Designing a minibinder for an archaeal acylphosphatase

The target is an acylphosphatase from Archaea, a small enzyme that hydrolyzes acyl phosphates. The site spans two helices, where exposed hydrophobic side chains lie among polar ones, and neighboring loops that present a tyrosine and a pair of prolines. All structures and binding changes here are computed predictions, unconfirmed by measurement.

The target sequence: MHLYISGKVQGVYFRQGMKETAEKNNVKGWVKNLPDKKVEAVLEGEESNIDVVIDWSRFGPPGAVVEDLKILNENSSEMLSDFEIIS

The starting binder, 80 residues long: SRLAALIAELKALQAIALAAPPPDDPGENGGGNGSPEERKQARKKIEKTMKEIEKFPPNSTMFRVYEAYRDFYEKYIKPQ

Folding the sequences together gives this model.
Amino acid sequence: MHLYISGKVQGVYFRQGMKETAEKNNVKGWVKNLPDKKVEAVLEGEESNIDVVIDWSRFGPPGAVVEDLKILNENSSEMLSDFEIIS
Amino acid sequence: SRLAALIAELKALQAIALAAPPPDDPGENGGGNGSPEERKQARKKIEKTMKEIEKFPPNSTMFRVYEAYRDFYEKYIKPQ
């Protein structure tokens, strides 16, 4: 699952919040800030657990304003062992 | 749904109660702009709202979203 998140989403704990939510829910992948002020993420794991991280991302952490969440159903060729923040 | 509405309220209250935003990375900024009194009142409302949410079934997708906000409160707001 590949996400692009738009709004007031950088500098508001979004990446760390997603990492903590993903880890609590056994979701692997990564998240990073993009130069165009969006947040990009890849989520891998059980579908019901991914849904929790996606639904959290629709709200965002306190102080964030999520204006759009684009979901692309992309397959990853790598087996991911953790959830990383990529700066 | 009622739970989603309570979570949205909880998020907004936590934004007010947050004295300084936690950074994603060094040099990033964001966060609440509440006065000390506004932050104090927001903390009272947060705890009341969390008590209401705790009455919901704990296995739903939305309850698991709430748990992220409960963890945030305990880590970043409650210790203030």

Target residues are always identified as such; all others belong to the binder. At the start, binder helix 1 lies against target Phe59 and Pro62, the loop after it reaches target Tyr13, and helix 3 crosses the target's helices. Each step alters the parent sequence, meaning the best design so far.

Is predicted binding worse or better with aspartate in place of Pro22 and arginine in place of Tyr76? Better. In the loop, Asp22 keeps proline's contact with target Tyr13 and adds a hydrogen bond to its backbone. On helix 3, Arg76 still leans on that tyrosine but trades a hydrogen bond to it for a salt bridge with target Glu20. Leu18, Pro21 and Pro23 also engage the tyrosine, suggesting a better seated loop. Both substitutions enter the parent sequence.

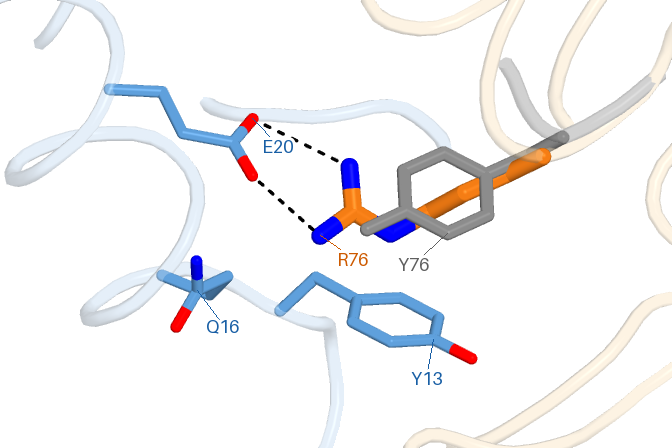
Arginine in place of Tyr76 near target Tyr13, Gln16 and Glu20, with the old side chain gray, the new one orange and target residues blue. Dashes in these pictures mark polar contacts in a single prediction; some don't hold up in repeat predictions, and the text doesn't count them.

True or false: relative to the parent sequence, leucine in place of Lys11 and threonine in place of Arg64 are predicted to favor binding. False; they are expected to disfavor it strongly. Leu11 preserves helix 1's packing but cannot make lysine's hydrogen bonds to the backbone of target Phe59 and Ala64. On helix 3, Thr64 still meets target Val52 but loses the hydrogen bonds to target Asn25 and Asn49. Packing alone seems insufficient at one or both positions.

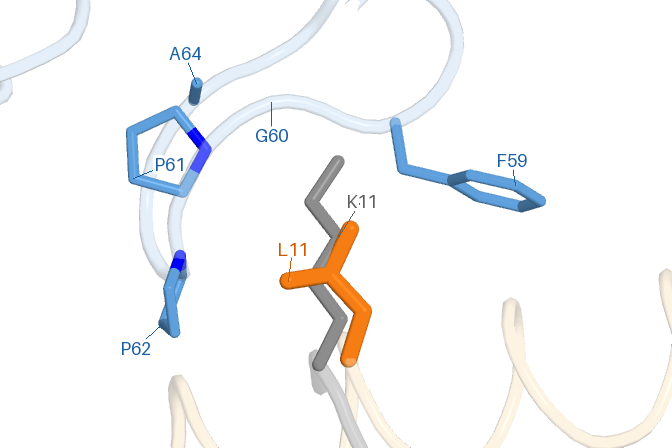
Leucine in place of Lys11, beside target Phe59, Pro61, Pro62 and Ala64.

True or false: a variant with phenylalanine in place of Ile7 and valine in place of Ala8 would outperform the parent sequence in modelled binding. False, it would fall far behind. On helix 1, Phe7 rests on target Phe59 as isoleucine does, while Val8 loses alanine's faint contact there. Lys11 gives up its hydrogen bond to that residue's backbone and its contact with target Pro61, so the added bulk may displace the helix.

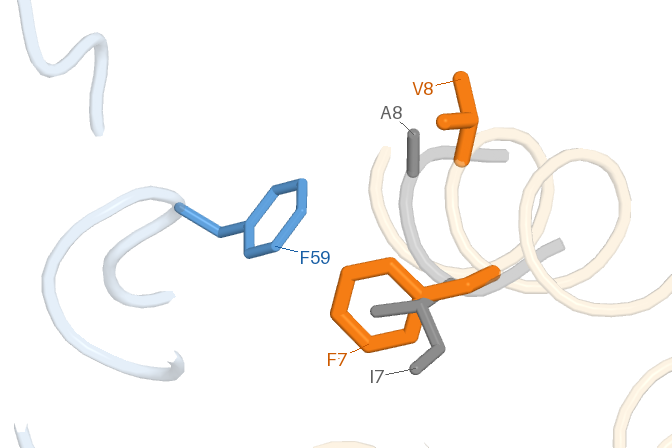
Phenylalanine in place of Ile7 and valine in place of Ala8, with target Phe59.

Does computed binding get worse or better with asparagine in place of Met62 and arginine in place of Phe72? Much worse. Methionine packs against target Phe59, which Asn62 only grazes. Arg72 retains phenylalanine's contact with target Pro62 but loses target Tyr13. Polar replacements on helix 3 probably cover these hydrophobic surfaces poorly.

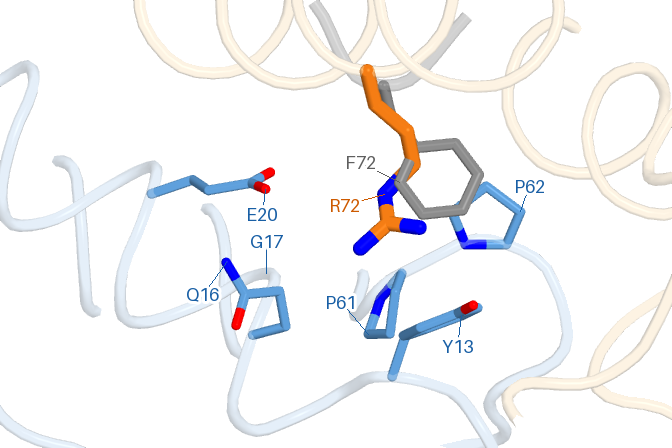
Arginine in place of Phe72, near target Tyr13, Glu20 and Pro62.

True or false: glycine in place of Ile7 and leucine in place of Ala15 would improve on the parent sequence's predicted binding. False; they would weaken it greatly. Leu15 extends alanine's contact with target Pro62 to target Gly63, but Gly7 has no side chain to cover target Phe59, and Tyr69 leaves target Trp56. Glycine's flexibility may also loosen helix 1.

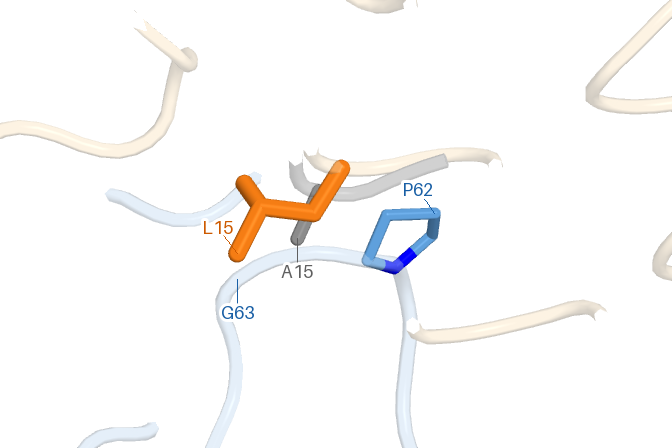
Leucine in place of Ala15, beside target Pro62 and Gly63.

True or false: with phenylalanine in place of Ala4 and valine in place of Phe72, the binder is predicted to beat the parent sequence. False, the two roughly tie. On helix 1, Phe4 settles against target Phe59, which alanine hardly reaches. The smaller Val72 loses target Tyr13 and only brushes target Pro62. A gain may be offsetting a loss, and neither substitution is kept.

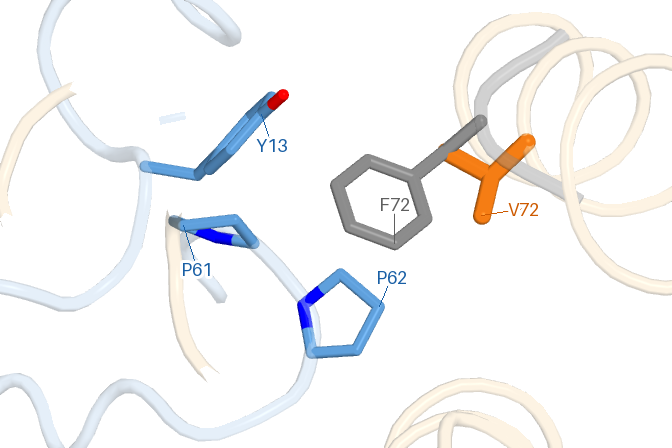
Valine in place of Phe72, with target Tyr13, Pro61 and Pro62.

Is binding expected to be worse or better with aspartate in place of Asn29 and tyrosine in place of Arg64? Far worse. In the loop, Asn29 hydrogen bonds to the backbone of target Gln10 and touches target Gly11 and Val12, whereas Asp29 holds no lasting contact. Tyr64 stays on target Val52 without arginine's bonds to the target asparagines. Either loss could matter.

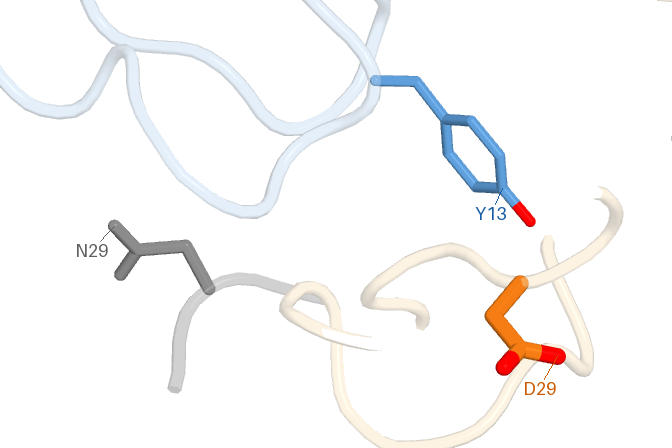
Aspartate in place of Asn29, with target Tyr13 and the old binder overlaid on the new pose.

True or false: compared with the parent sequence, serine in place of Arg64 and isoleucine in place of Val65 would favor modelled binding. False; they would disfavor it heavily. Ser64 loses the bonds to target Asn25 and Asn49 and scarcely reaches target Val52. Next along helix 3, Ile65 keeps valine's contacts with target Asp55, Trp56 and Phe59. Lys11 and Tyr69 shed some packing, and new polar contacts elsewhere apparently cannot compensate.

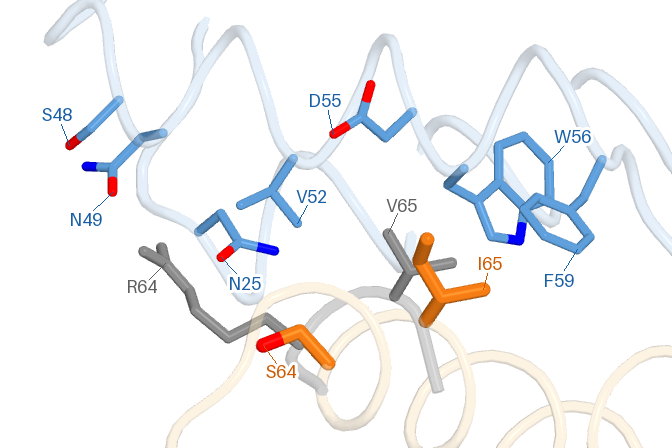
Serine in place of Arg64 and isoleucine in place of Val65, near target Asn25, Asn49, Val52 and Trp56.

True or false: a variant with methionine in place of Ile7 and tyrosine in place of Arg64 would surpass the parent sequence in computed binding. False, it would trail badly. Met7 preserves the contact with target Phe59, and Tyr64 the one with target Val52. The bonds to the target asparagines vanish again, making them a likely cause, although methionine may contribute.

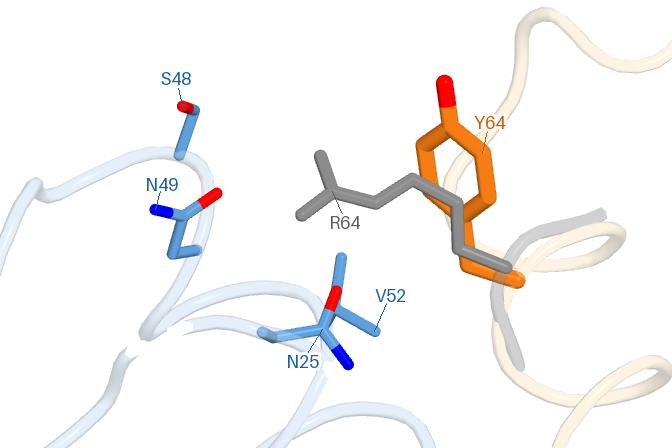
Tyrosine in place of Arg64, with target Asn25, Ser48, Asn49 and Val52.

Is predicted binding worse or better with leucine in place of both Pro21 and Ala68? Much worse. On helix 3, Leu68 turns alanine's glancing contacts with target Thr21 and Trp56 into fuller packing and adds target Lys24. In the loop, Leu21 loses the hydrogen bond from proline's backbone to target Tyr13. Proline's rigidity may organize that loop, or leucine may crowd position 68.

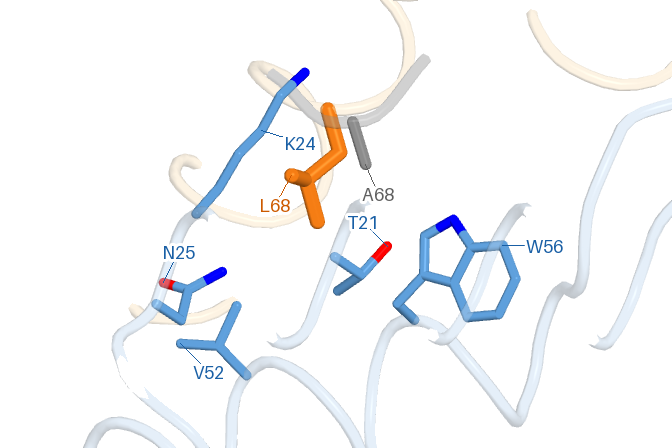
Leucine in place of Ala68, near target Thr21, Lys24 and Trp56.

True or false: relative to the parent sequence, arginine in place of Ala4 and glycine in place of Asn59 are predicted to favor binding. True. Arg4, like alanine, only skims target Phe59, and the binder's loop position 59 has no stable target contact either way. Thr61 gains packing against target Asp55, but that also happens in losing variants, so the contacts do not explain the improvement. Both substitutions join the parent sequence.

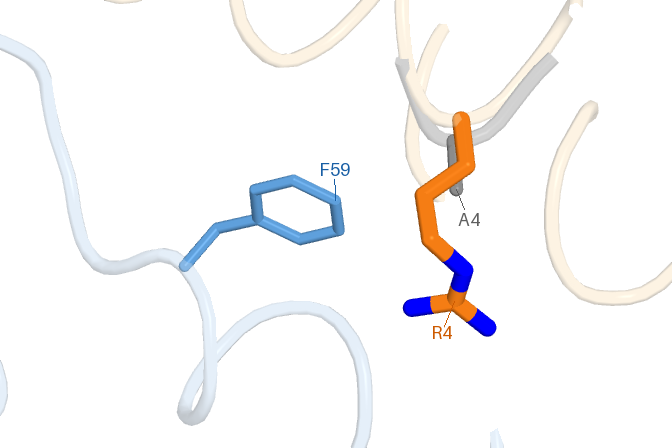
Arginine in place of Ala4, with target Phe59.

True or false: a variant with glutamate in place of Gln41 and threonine in place of Ser60 would outperform the parent sequence in predicted binding. False, they would be about level. Position 41 in helix 2 and position 60 in a loop make no persistent target contact before or after, which fits the result. The parent sequence stands.

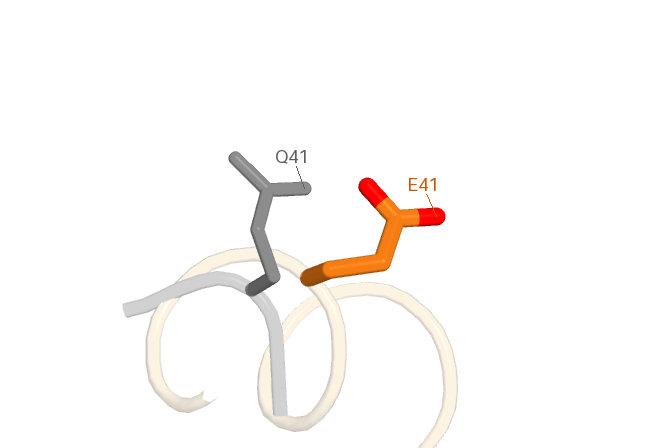
Glutamate in place of Gln41, with no target residue close enough to show.

Is modelled binding worse or better with leucine in place of both Arg64 and Tyr69? Far worse. Leu64 touches target Val52 but cannot bond to the target asparagines. On the same helix, Tyr69 packs against target Trp56, Phe59 and Pro62 and hydrogen bonds to the backbone of target Gly60; Leu69 keeps only the proline contact. Losing this mix of packing and hydrogen bonding plausibly explains the drop.

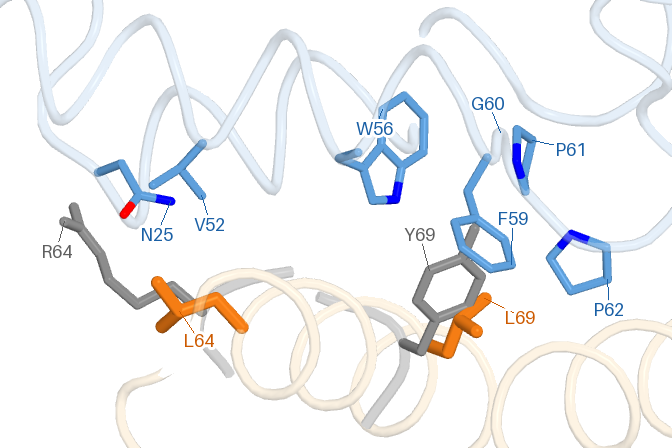
Leucine in place of Arg64 and Tyr69, near target Asn25, Val52, Trp56, Gly60 and Pro62.

True or false: serine in place of Asp25 and tryptophan in place of Glu28 would improve on the parent sequence's computed binding. False; it would be essentially unaffected. Ser25 drops aspartate's hydrogen bonds to target Gly11 and Asn33. Trp28 exchanges a salt bridge with target Lys37 for packing against target Val12 and Tyr13. These loop contacts may be replaceable, and neither substitution is carried forward.

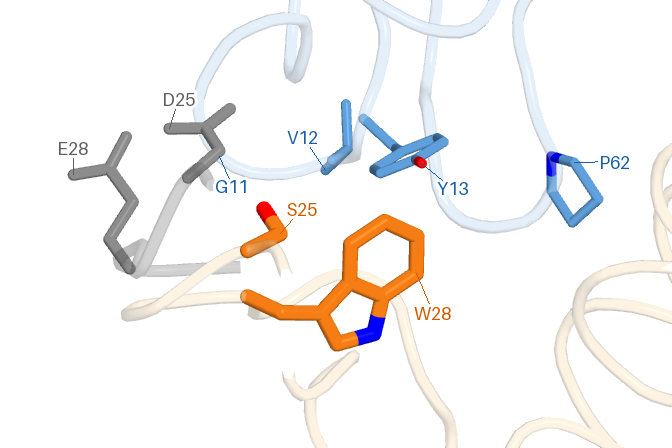
Serine in place of Asp25 and tryptophan in place of Glu28, near target Gly11, Val12 and Tyr13, with the old binder overlaid on the new pose.

True or false: with glutamate in place of Asp24 and tryptophan in place of Phe72, the binder is expected to outdo the parent sequence. False, the two come out about even. In the loop, Glu24 loses marginal contacts with target Arg15 and Gln16. Trp72 keeps target Tyr13 and Pro62 and adds target Gly17 and Pro61, while Leu18 and Ala68 lose packing. The larger ring seems tolerated, but the parent sequence stays.

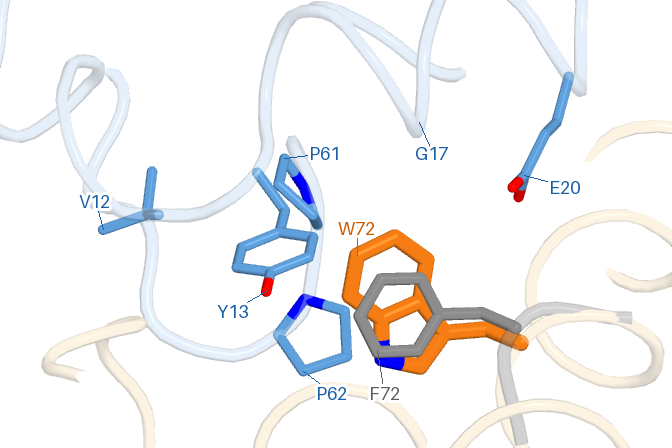
Tryptophan in place of Phe72, among target Tyr13, Gly17, Pro61 and Pro62.

Does predicted binding get worse or better with alanine in place of Asp22 and tryptophan in place of Val65? Much worse. Ala22 still touches target Tyr13 but loses the hydrogen bond to its backbone. Trp65 meets the same target residues as valine, yet Ile7 comes off target Phe59 and Lys11 off target Pro62. The large ring may be wedging helix 1 away.

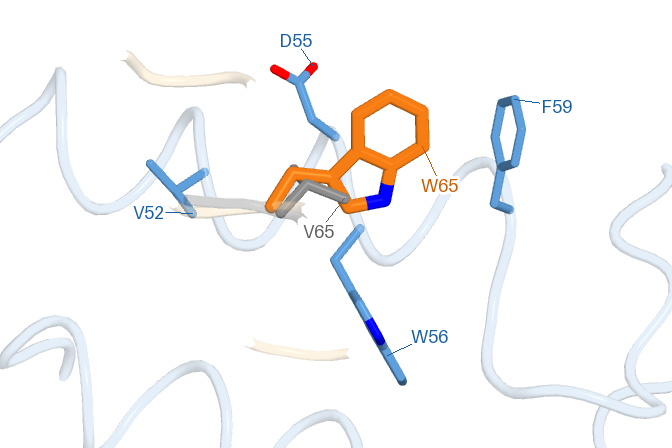
Tryptophan in place of Val65, with target Val52, Asp55, Trp56 and Phe59.

True or false: relative to the parent sequence, glutamate in place of both Asp25 and Val65 is predicted to favor binding. False; it is expected to disfavor it sharply. The complex cannot be modelled reliably, so the new contacts are unknown. In the parent sequence, Asp25 bonds to target Gly11 and Asn33, and Val65 sits against target Asp55, Trp56 and Phe59. Burying a negative charge beside that target aspartate could be costly.

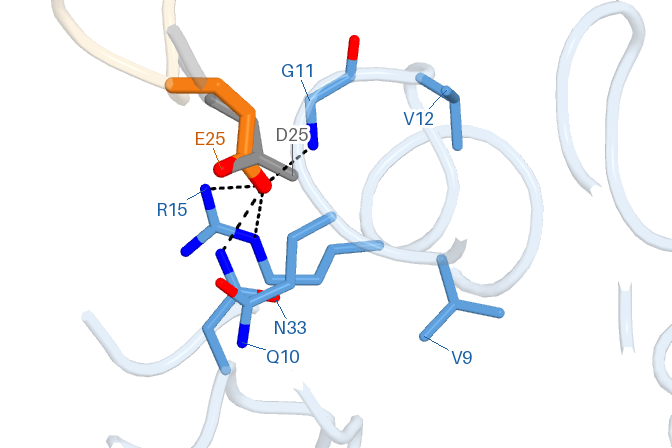
Glutamate in place of Asp25, with target Gly11, Arg15 and Asn33.

True or false: a variant with proline in place of Ala15 and arginine in place of Asn29 would beat the parent sequence in modelled binding. False, it would do far worse. Pro15 keeps alanine's contact with target Pro62, though Lys11 loses its own, and Arg29 gives up asparagine's packing against target Lys8. Proline lacks the backbone hydrogen bond donor that helices use, so it may distort helix 1.

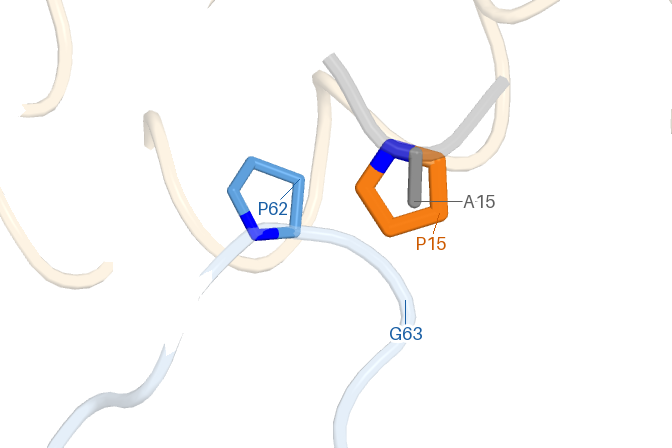
Proline in place of Ala15, beside target Pro62 and Gly63.

The best design overall has arginine in place of Ala4, aspartate in place of Pro22, glycine in place of Asn59 and arginine in place of Tyr76. It is predicted to bind better than the start, and its interface is modelled with confidence.

Its sequence: SRLRALIAELKALQAIALAAPDPDDPGENGGGNGSPEERKQARKKIEKTMKEIEKFPPGSTMFRVYEAYRDFYEKRIKPQ

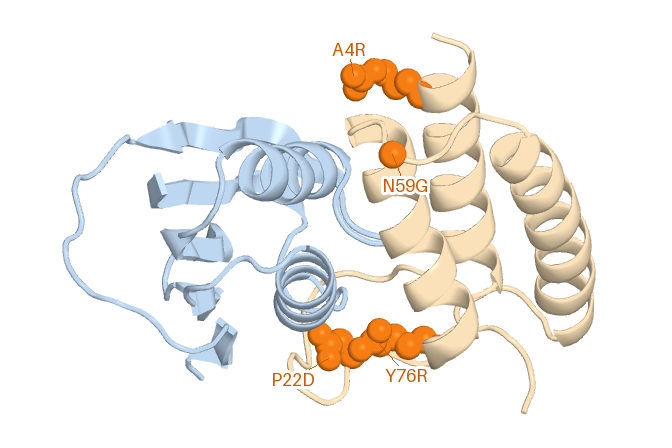
The whole final complex, with the target pale blue, the binder pale orange and side chains that differ from the start as orange spheres.

What does this target want from a binder? Because the substitutions come in pairs, lessons about single positions are inferences. The predictions favor modest hydrophobic side chains, Ile7, Met62 and Val65, around target Phe59, and small alanines at positions 15 and 68. Beside them, they favor residues that both pack and hydrogen bond: Lys11 and Tyr69 reaching the target's backbone, and Arg64 reaching target Asn25 and Asn49. Around target Tyr13, they favor Pro21 and Asp22 in the loop, with Arg76 pairing with target Glu20.

There appears to be more freedom at positions 24, 25, 28, 41 and 60, and at 72 if it stays hydrophobic. The predictions argue against replacing Arg64, removing the hydrogen bonding groups at 11 or 69, putting bulk or negative charge at 65, and introducing glycine or proline on the contact face of helix 1.